# Nanobody substitutions against a Floricoccus rhodanese domain-containing protein

The target was a rhodanese domain-containing protein from Floricoccus.

Target sequence: MIEQISTTDLENLINKDKDDSLIIVDVREPYEYEEGHIADSVNIPLNQLPLALESFEEDQNYYIICHLGQRSMHACNYLAANDIKTTNVIGGMEAWTGDIEIGNEY

Starting nanobody, numbered sequentially rather than by an antibody scheme: QVQLQESGGGLVQAGGSLRLSCAASGSTSGIKRRGWYRQAPGKLRELVAAIHKGVLKIYADSVKGRFTISRDNAKNTVYLQMNSLKAEDTAVYYCNARSRVDGIAEDYWGQGTQVTVSS

The two are predicted to dock like this:
Amino acid sequence: MIEQISTTDLENLINKDKDDSLIIVDVREPYEYEEGHIADSVNIPLNQLPLALESFEEDQNYYIICHLGQRSMHACNYLAANDIKTTNVIGGMEAWTGDIEIGNEY
Amino acid sequence: QVQLQESGGGLVQAGGSLRLSCAASGSTSGIKRRGWYRQAPGKLRELVAAIHKGVLKIYADSVKGRFTISRDNAKNTVYLQMNSLKAEDTAVYYCNARSRVDGIAEDYWGQGTQVTVSS
Repeated sequence: MIEQISTTDLENLINKDKDDSLIIVDVREPYEYEEGHIADSVNIPLNQLPLALESFEEDQNYYIICHLGQRSMHACNYLAANDIKTTNVIGGMEAWTGDIEIGNEY
Repeated sequence: QVQLQESGGGLVQAGGSLRLSCAASGSTSGIKRRGWYRQAPGKLRELVAAIHKGVLKIYADSVKGRFTISRDNAKNTVYLQMNSLKAEDTAVYYCNARSRVDGIAEDYWGQGTQVTVSS
């Protein structure tokens, strides 16, 4: 069963995260990410995940977001099948009302 | 302020290996990401590898499977292990740290270390 979280609850977790430990992965295409994304999120497009498995640690939970929550659920299922802990963000960036950054973080 | 010092560059034959080091000093508490970029003559600086919040590792497609980023928190140092080096890897390599404090992001850069791969 893939764990899920609302955008409101994720924003609350970010605000309470004094250790700055939350890892958010945005699986949208680069142009979508560049137009606006959650601050400090990392862009790994869904179609690149098979080549990016070495990026992930098994003992870390990753919050996975896309535009509406469907691509991110696919990403969560793929990563979980490879023993990577994930939480899907319901509603995606469409529902996000928190801080937004523009551009490429890399 | 954060100060970064690279070391480990040099001349190596194609197929060889090098390990770069980047020590960070100063006010490092706000650092979210450490990474390596490179710049060849006449080209833009490009990402090579980064480690986000000490956990998530990102690699450029051109180096996947050949380069590995790692860290030693006790020494406040990140490493780039470069294996199976190719002529196109020739560049000045810069380490980078990105901080975010009170919503303000800043990038810090080292002075660069030359890597030259002879064919």

However plausible they seem, the structures and binding effects described here were all computed, not measured.

## Candidate 1

The first substitutions were R33A/V55R/D107N. Binder Arg33 in CDR1 had touched target Glu105 and Tyr106, and Val55 in CDR2 lay against target Glu57 and Gln60. Asp107 in CDR3 had no steady partner.

Predicted affinity increased, and all three were kept. Binder Arg55 formed a salt bridge with target Glu57 and hydrogen bonds with Gln60 and Tyr62, probably suiting this polar patch better than valine. Target Tyr106 still touched binder Ala33 and gained a hydrogen bond with binder His52.

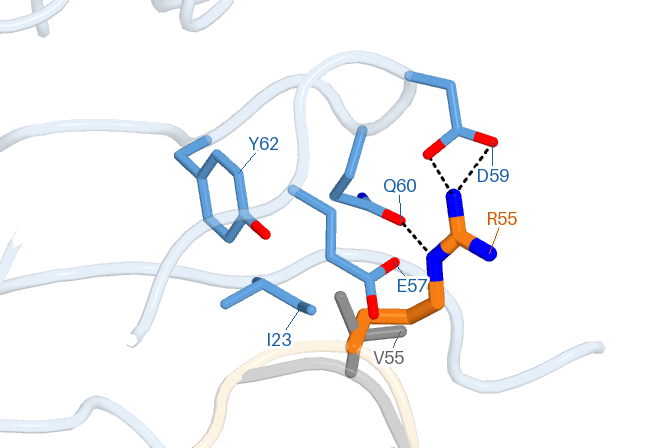
V55R, with the old side chain gray, the new one orange and target Ile23, Glu57, Asp59, Gln60 and Tyr62 blue. Throughout, dashed lines are the polar contacts of just the one model drawn; the text goes by what most predictions agree on, which may be fewer bonds.

## Candidate 2

A33E/H52F/L56I changed binder Ala33, beside target Tyr106, and two CDR2 residues. His52 had hydrogen-bonded to target Tyr106 and the Asp40 backbone, while Leu56 sat in a largely hydrophobic target patch including Ile23, Val42 and Phe56.

The candidate was far inferior by the score. It could not be placed reliably on the target, so no contacts explained the loss.

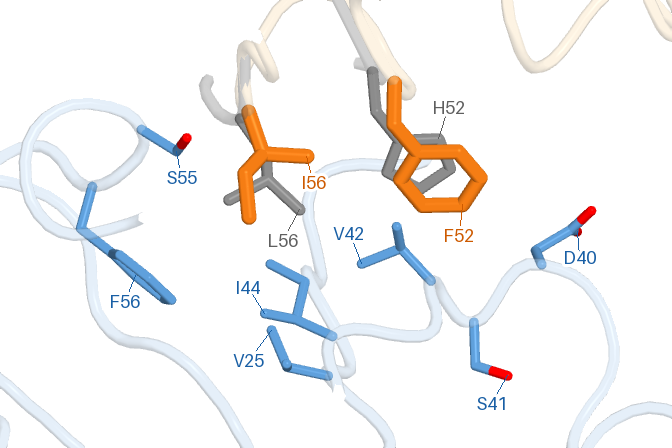
L56I and H52F near target Val25, Asp40, Val42 and Phe56.

## Candidate 3

Next came A33S/R34M/R100K. Binder Ala33 had touched target Tyr106, binder Arg34 had no lasting contact, and Arg100 in CDR3 formed salt bridges with target Asp40, Glu101 and Glu105.

This design was predicted to bind more tightly and was carried forward. Binder Ser33 hydrogen-bonded to target Tyr106, binder Met34 stayed unengaged, and binder Lys100 lay against target Asp20. The new hydroxyl may have helped, and the arginine's salt bridges appeared dispensable.

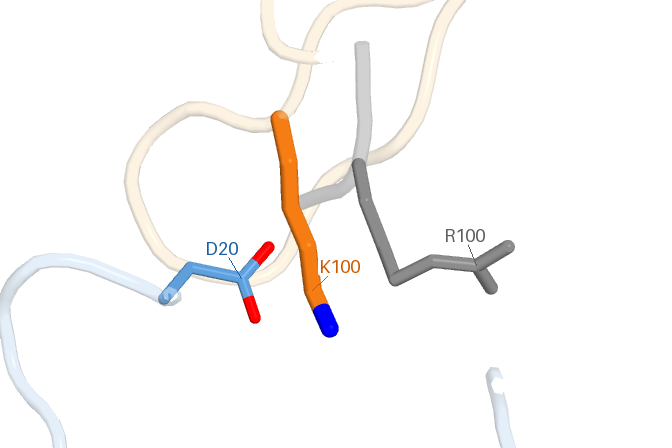
R100K beside target Asp20, with the old binder overlaid on the new pose.

## Candidate 4

H52F/R55V/R98Y replaced binder His52 and Arg55, whose target partners included Asp40 and Glu57 respectively. It also replaced Arg98 in CDR3, which had touched target Tyr106 and hydrogen-bonded to the Glu105 backbone.

Predicted affinity decreased sharply. No trustworthy binding geometry emerged, so the loss of polar contacts was only a possible cause.

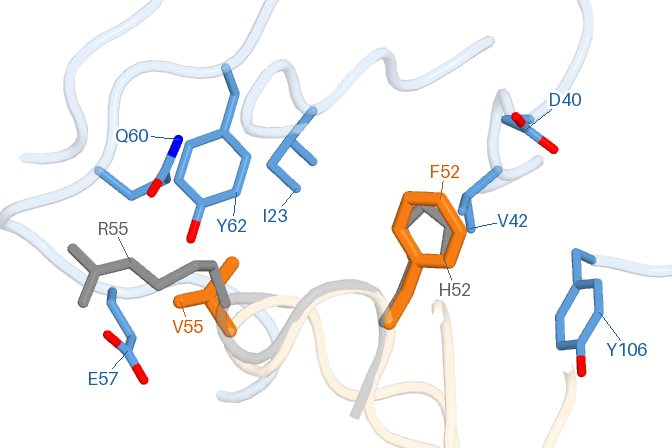
R55V and H52F with target Asp40, Glu57, Gln60 and Tyr106.

## Candidate 5

T28D/A105T/E106S altered CDR1 and CDR3 residues that had no steady contact with the target.

It was about level by the score, and the best design so far stood. The new residues also stayed unengaged. Extra packing of binder His52 on target Asp40 and binder Arg55 on target Glu57 brought no evident benefit.

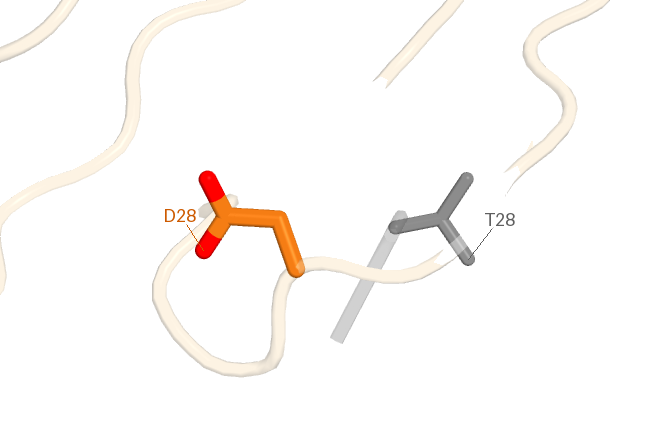
T28D, with no target residue near enough to draw.

## Candidate 6

G30R/V101E/A105T also involved CDR1 and CDR3 positions without lasting target partners.

Predicted affinity was essentially unchanged, and the substitutions were not kept. Binder Lys100 gained a salt bridge with target Asp20, but the introduced charges found no partners, which probably explained their lack of effect.

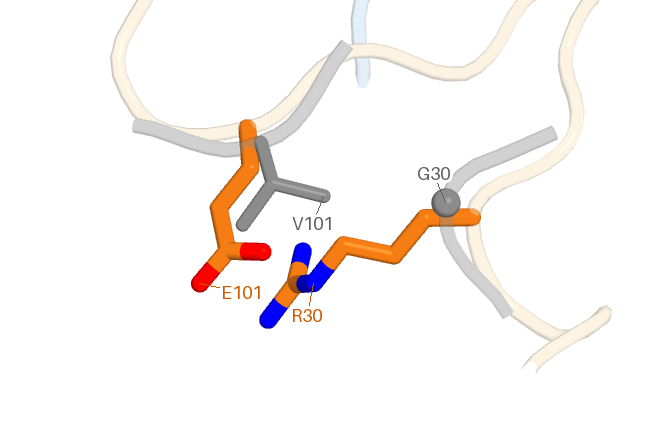
G30R and V101E, with no target residue within drawing range.

## Candidate 7

Before S33R/H52F/R55V, binder Ser33 and His52 both hydrogen-bonded to target Tyr106, and binder Arg55 paired with target Glu57.

The candidate was predicted to bind much more weakly. Binder Arg33 only grazed the target, while Phe52 and Val55 packed without hydrogen bonds. New salt bridges from binder Lys32 to target Asp20 and Asp40 apparently could not replace the lost polar network.

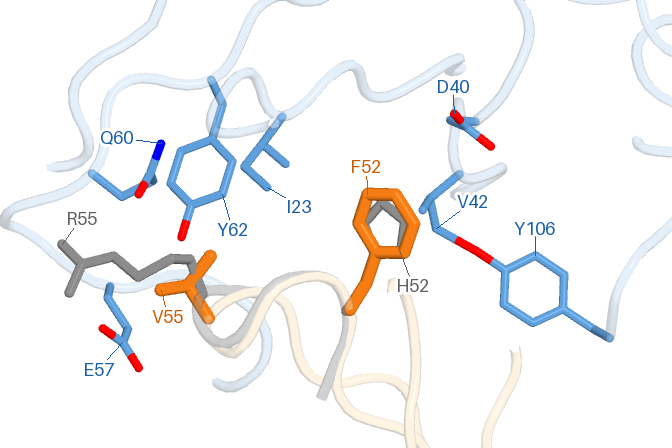
R55V and H52F among target Ile23, Asp40, Val42, Glu57 and Gln60.

## Candidate 8

S33R/R55V/R98Y changed binder Ser33 and Arg98, both touching target Tyr106, and binder Arg55, bonded to target Glu57, Gln60 and Tyr62.

By the score, it was far inferior. Binder Arg33 and Tyr98 both engaged target Glu105, but binder Val55 offered only packing, and binder Ala50 and His52 stopped packing against target Tyr106. Larger side chains may have disturbed the fit around that tyrosine, compounding the losses at position 55.

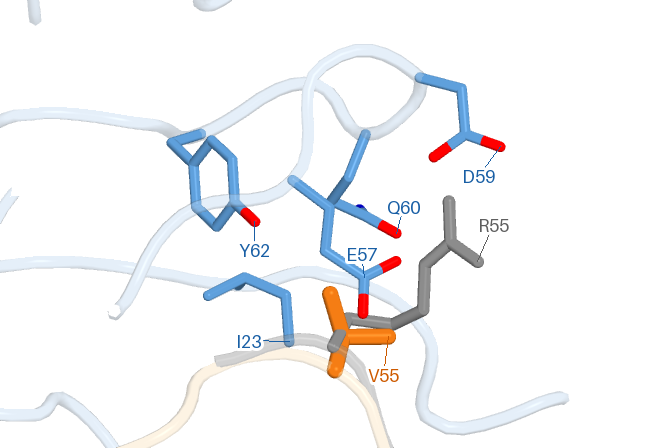
R55V beside target Ile23, Glu57, Gln60 and Tyr62.

## Candidate 9

K32T/R55H/K57F followed. Binder Lys32 in CDR1 had contacted target Asp19 and Asp20, and binder Arg55 paired with target Glu57. Binder Lys57 in CDR2 held target Ser55 through backbone hydrogen bonds.

Predicted affinity increased, making this the best design so far. Binder His55 hydrogen-bonded to target Glu57, suggesting that a salt bridge from this position was unnecessary. Binder Phe57 kept the backbone bonds and added packing against target Glu57, while binder Thr32 still touched target Asp20 and binder Leu56 now reached target Val25. Better packing may have contributed, though no substitution was tested alone.

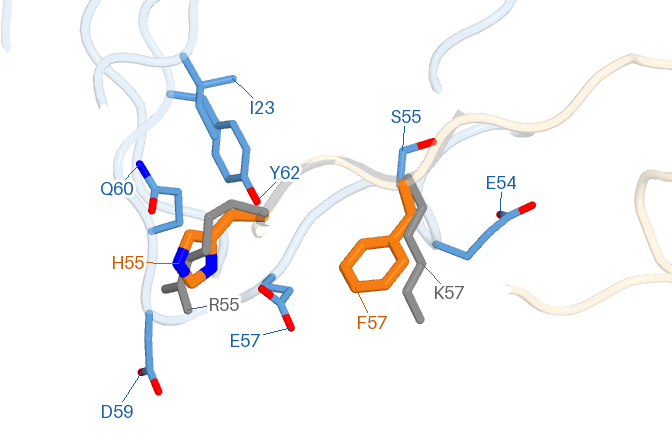
R55H and K57F near target Ser55, Glu57, Gln60 and Tyr62.

## Candidate 10

T32K/H52Y/K53Y replaced binder Thr32, beside target Asp20, and binder His52, which linked target Asp40 and Tyr106. Lys53 in CDR2 had formed a salt bridge with target Asp20 and a hydrogen bond to the Leu22 backbone.

Much weaker binding was predicted, with no dependable pose. Two bulky tyrosines may have fitted poorly, but there were no contacts to confirm it.

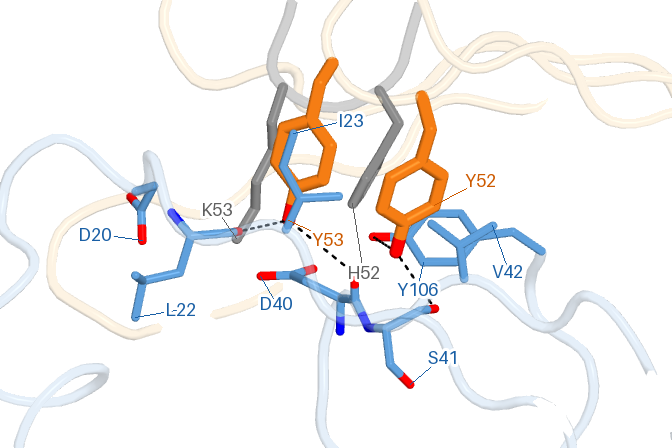
K53Y and H52Y with target Asp20, Leu22, Asp40 and Tyr106.

## Candidate 11

H52F/H55V/F57K lay entirely in CDR2. Binder His52 had hydrogen-bonded to target Asp40 and Tyr106, while binder His55 and Phe57 both contacted target Glu57.

Predicted affinity decreased greatly. Binder Phe52 packed broadly, but its ring lacked histidine's hydrogen-bonding nitrogens. Binder Val55 made no hydrogen bonds either, and binder Leu56 lost target Ile23, Val25 and Val42. The histidines may have helped seat the loop.

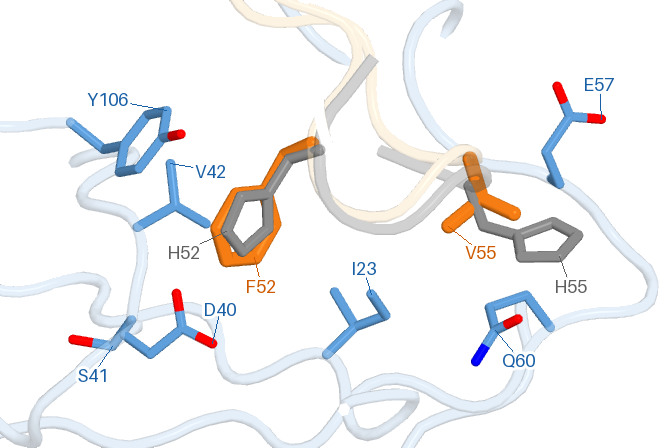
H52F and H55V near target Asp40, Val42, Glu57 and Tyr106.

## Candidate 12

In T32N/H52I/H55N, the outgoing threonine had touched target Asp20, and the histidines had hydrogen-bonded to target residues including Asp40, Tyr106 and Glu57.

The result was far inferior by the score. Binder Asn32 hydrogen-bonded to target Asp20, and binder Asn55 to target Gln60 and Tyr62. Binder Ile52 preserved packing on target Val42 and Tyr106 without the hydrogen bonds, suggesting that packing alone was insufficient there.

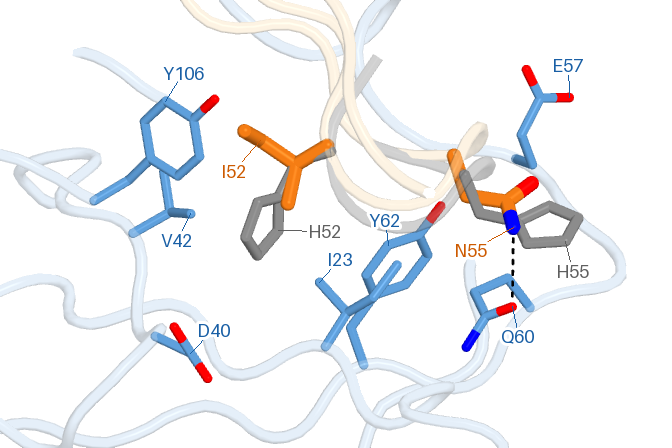
H55N and H52I with target Asp40, Val42, Gln60 and Tyr106.

## Candidate 13

S33T/L56S/Y59F changed binder Leu56, nestled in the target's hydrophobic patch, along with binder Ser33 and Tyr59, which only brushed target Tyr106 and Glu54 respectively.

This candidate was predicted to bind far more weakly. The pose shifted, binder Ser56 made only glancing contact, and binder His52 lost target Tyr106. Although binder Thr33 and Phe59 found packing partners, serine was probably too small and polar to stand in for leucine.

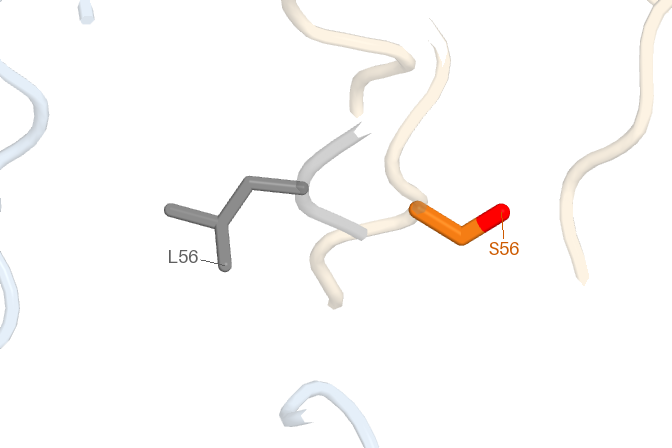
L56S, with the old binder overlaid on the new pose and no target residue near enough to draw.

## Candidate 14

T32N/L56I/F57W altered the binder residues resting on target Asp20, the hydrophobic patch, and Ser55 and Glu57, respectively.

A large decrease in predicted affinity followed, and the complex could not be modelled with confidence. Isoleucine's branching or tryptophan's bulk might have been responsible, but the cause remained unresolved.

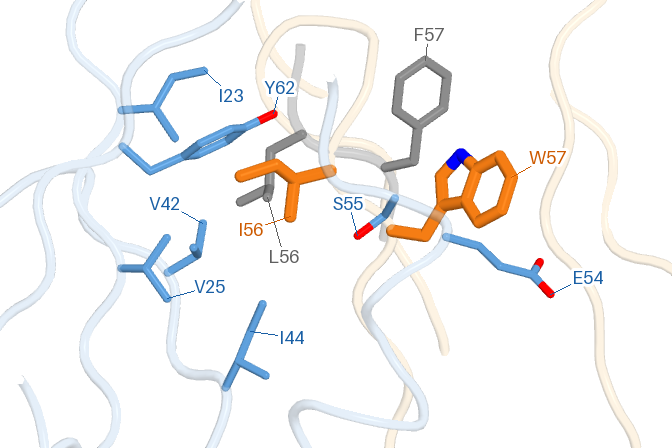
L56I and F57W near target Ile23, Val25, Val42 and Ser55.

## Candidate 15

Before T32H/H52I/F57K, binder Thr32 touched target Asp20, binder His52 bridged target Asp40 and Tyr106, and binder Phe57 lay over target Ser55 and Glu57.

The score placed it as far inferior. Binder His32 gained a hydrogen bond to target Asp20, but binder Ile52 made none, and binder Lys57 kept only its backbone bonds. Binder Ala50, Leu56 and Ile58 each lost some packing, suggesting a looser CDR2 fit.

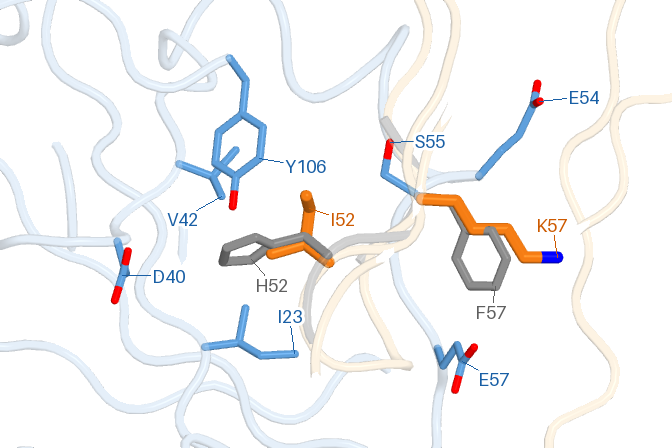
H52I and F57K with target Asp40, Val42, Ser55, Glu57 and Tyr106.

## Candidate 16

T32I/G54S/L56G replaced binder Thr32, beside target Asp20, Gly54 in CDR2, which scarcely reached target Glu57, and binder Leu56 in the hydrophobic patch.

It was predicted to bind much more weakly, and no reliable pose was found. Removing the leucine side chain was a plausible but unconfirmed cause.

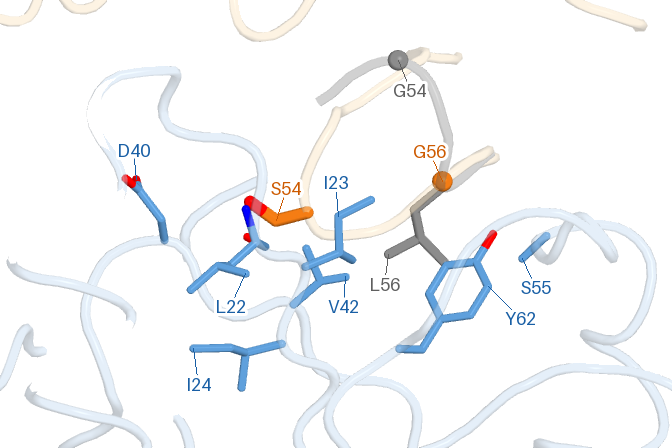
L56G and G54S overlaid on the earlier design's pose, near target Ile23, Val42, Ser55 and Tyr62.

## The best design and what the target favors

Candidate 9 was the best overall and was predicted to bind far more tightly than the start. It carried K32T/R33S/R34M/V55H/K57F/R100K/D107N.

Final sequence: QVQLQESGGGLVQAGGSLRLSCAASGSTSGITSMGWYRQAPGKLRELVAAIHKGHLFIYADSVKGRFTISRDNAKNTVYLQMNSLKAEDTAVYYCNARSKVDGIAENYWGQGTQVTVSS

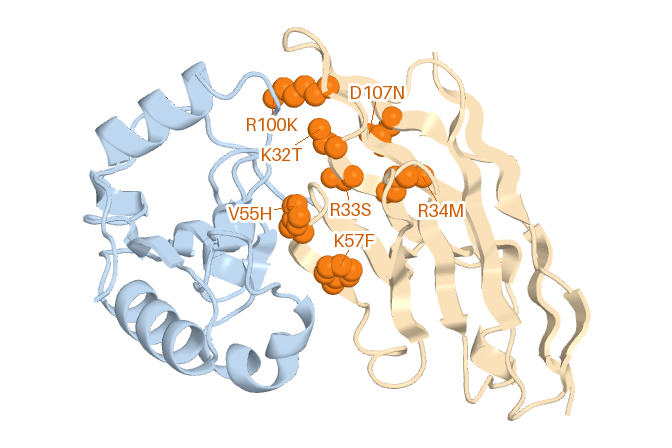
The final complex, with the target pale blue, the binder pale orange and side chains differing from the start as orange spheres.

The predictions favored an interface carried by CDR2, though grouped substitutions left each residue's role an inference. They favored binder His52, hydrogen-bonding to target Asp40 and Tyr106, and binder Leu56, filling the target patch around Ile23, Val25, Val42 and Phe56. Every candidate replacing either fared far worse.

Nearby, they favored lysine at binder position 53 facing target Asp20, histidine or arginine at 55 engaging target Glu57, and phenylalanine at 57, adding packing to the backbone bonds with target Ser55. Around target Tyr106, the preferred designs paired a small residue at binder position 33 with binder Arg98.

The predictions argued against replacing binder His52 with phenylalanine, tyrosine or isoleucine, shrinking or reshaping Leu56, and returning to Val55 or Arg33. Changing charges at loop positions away from the interface offered no clear predicted gain.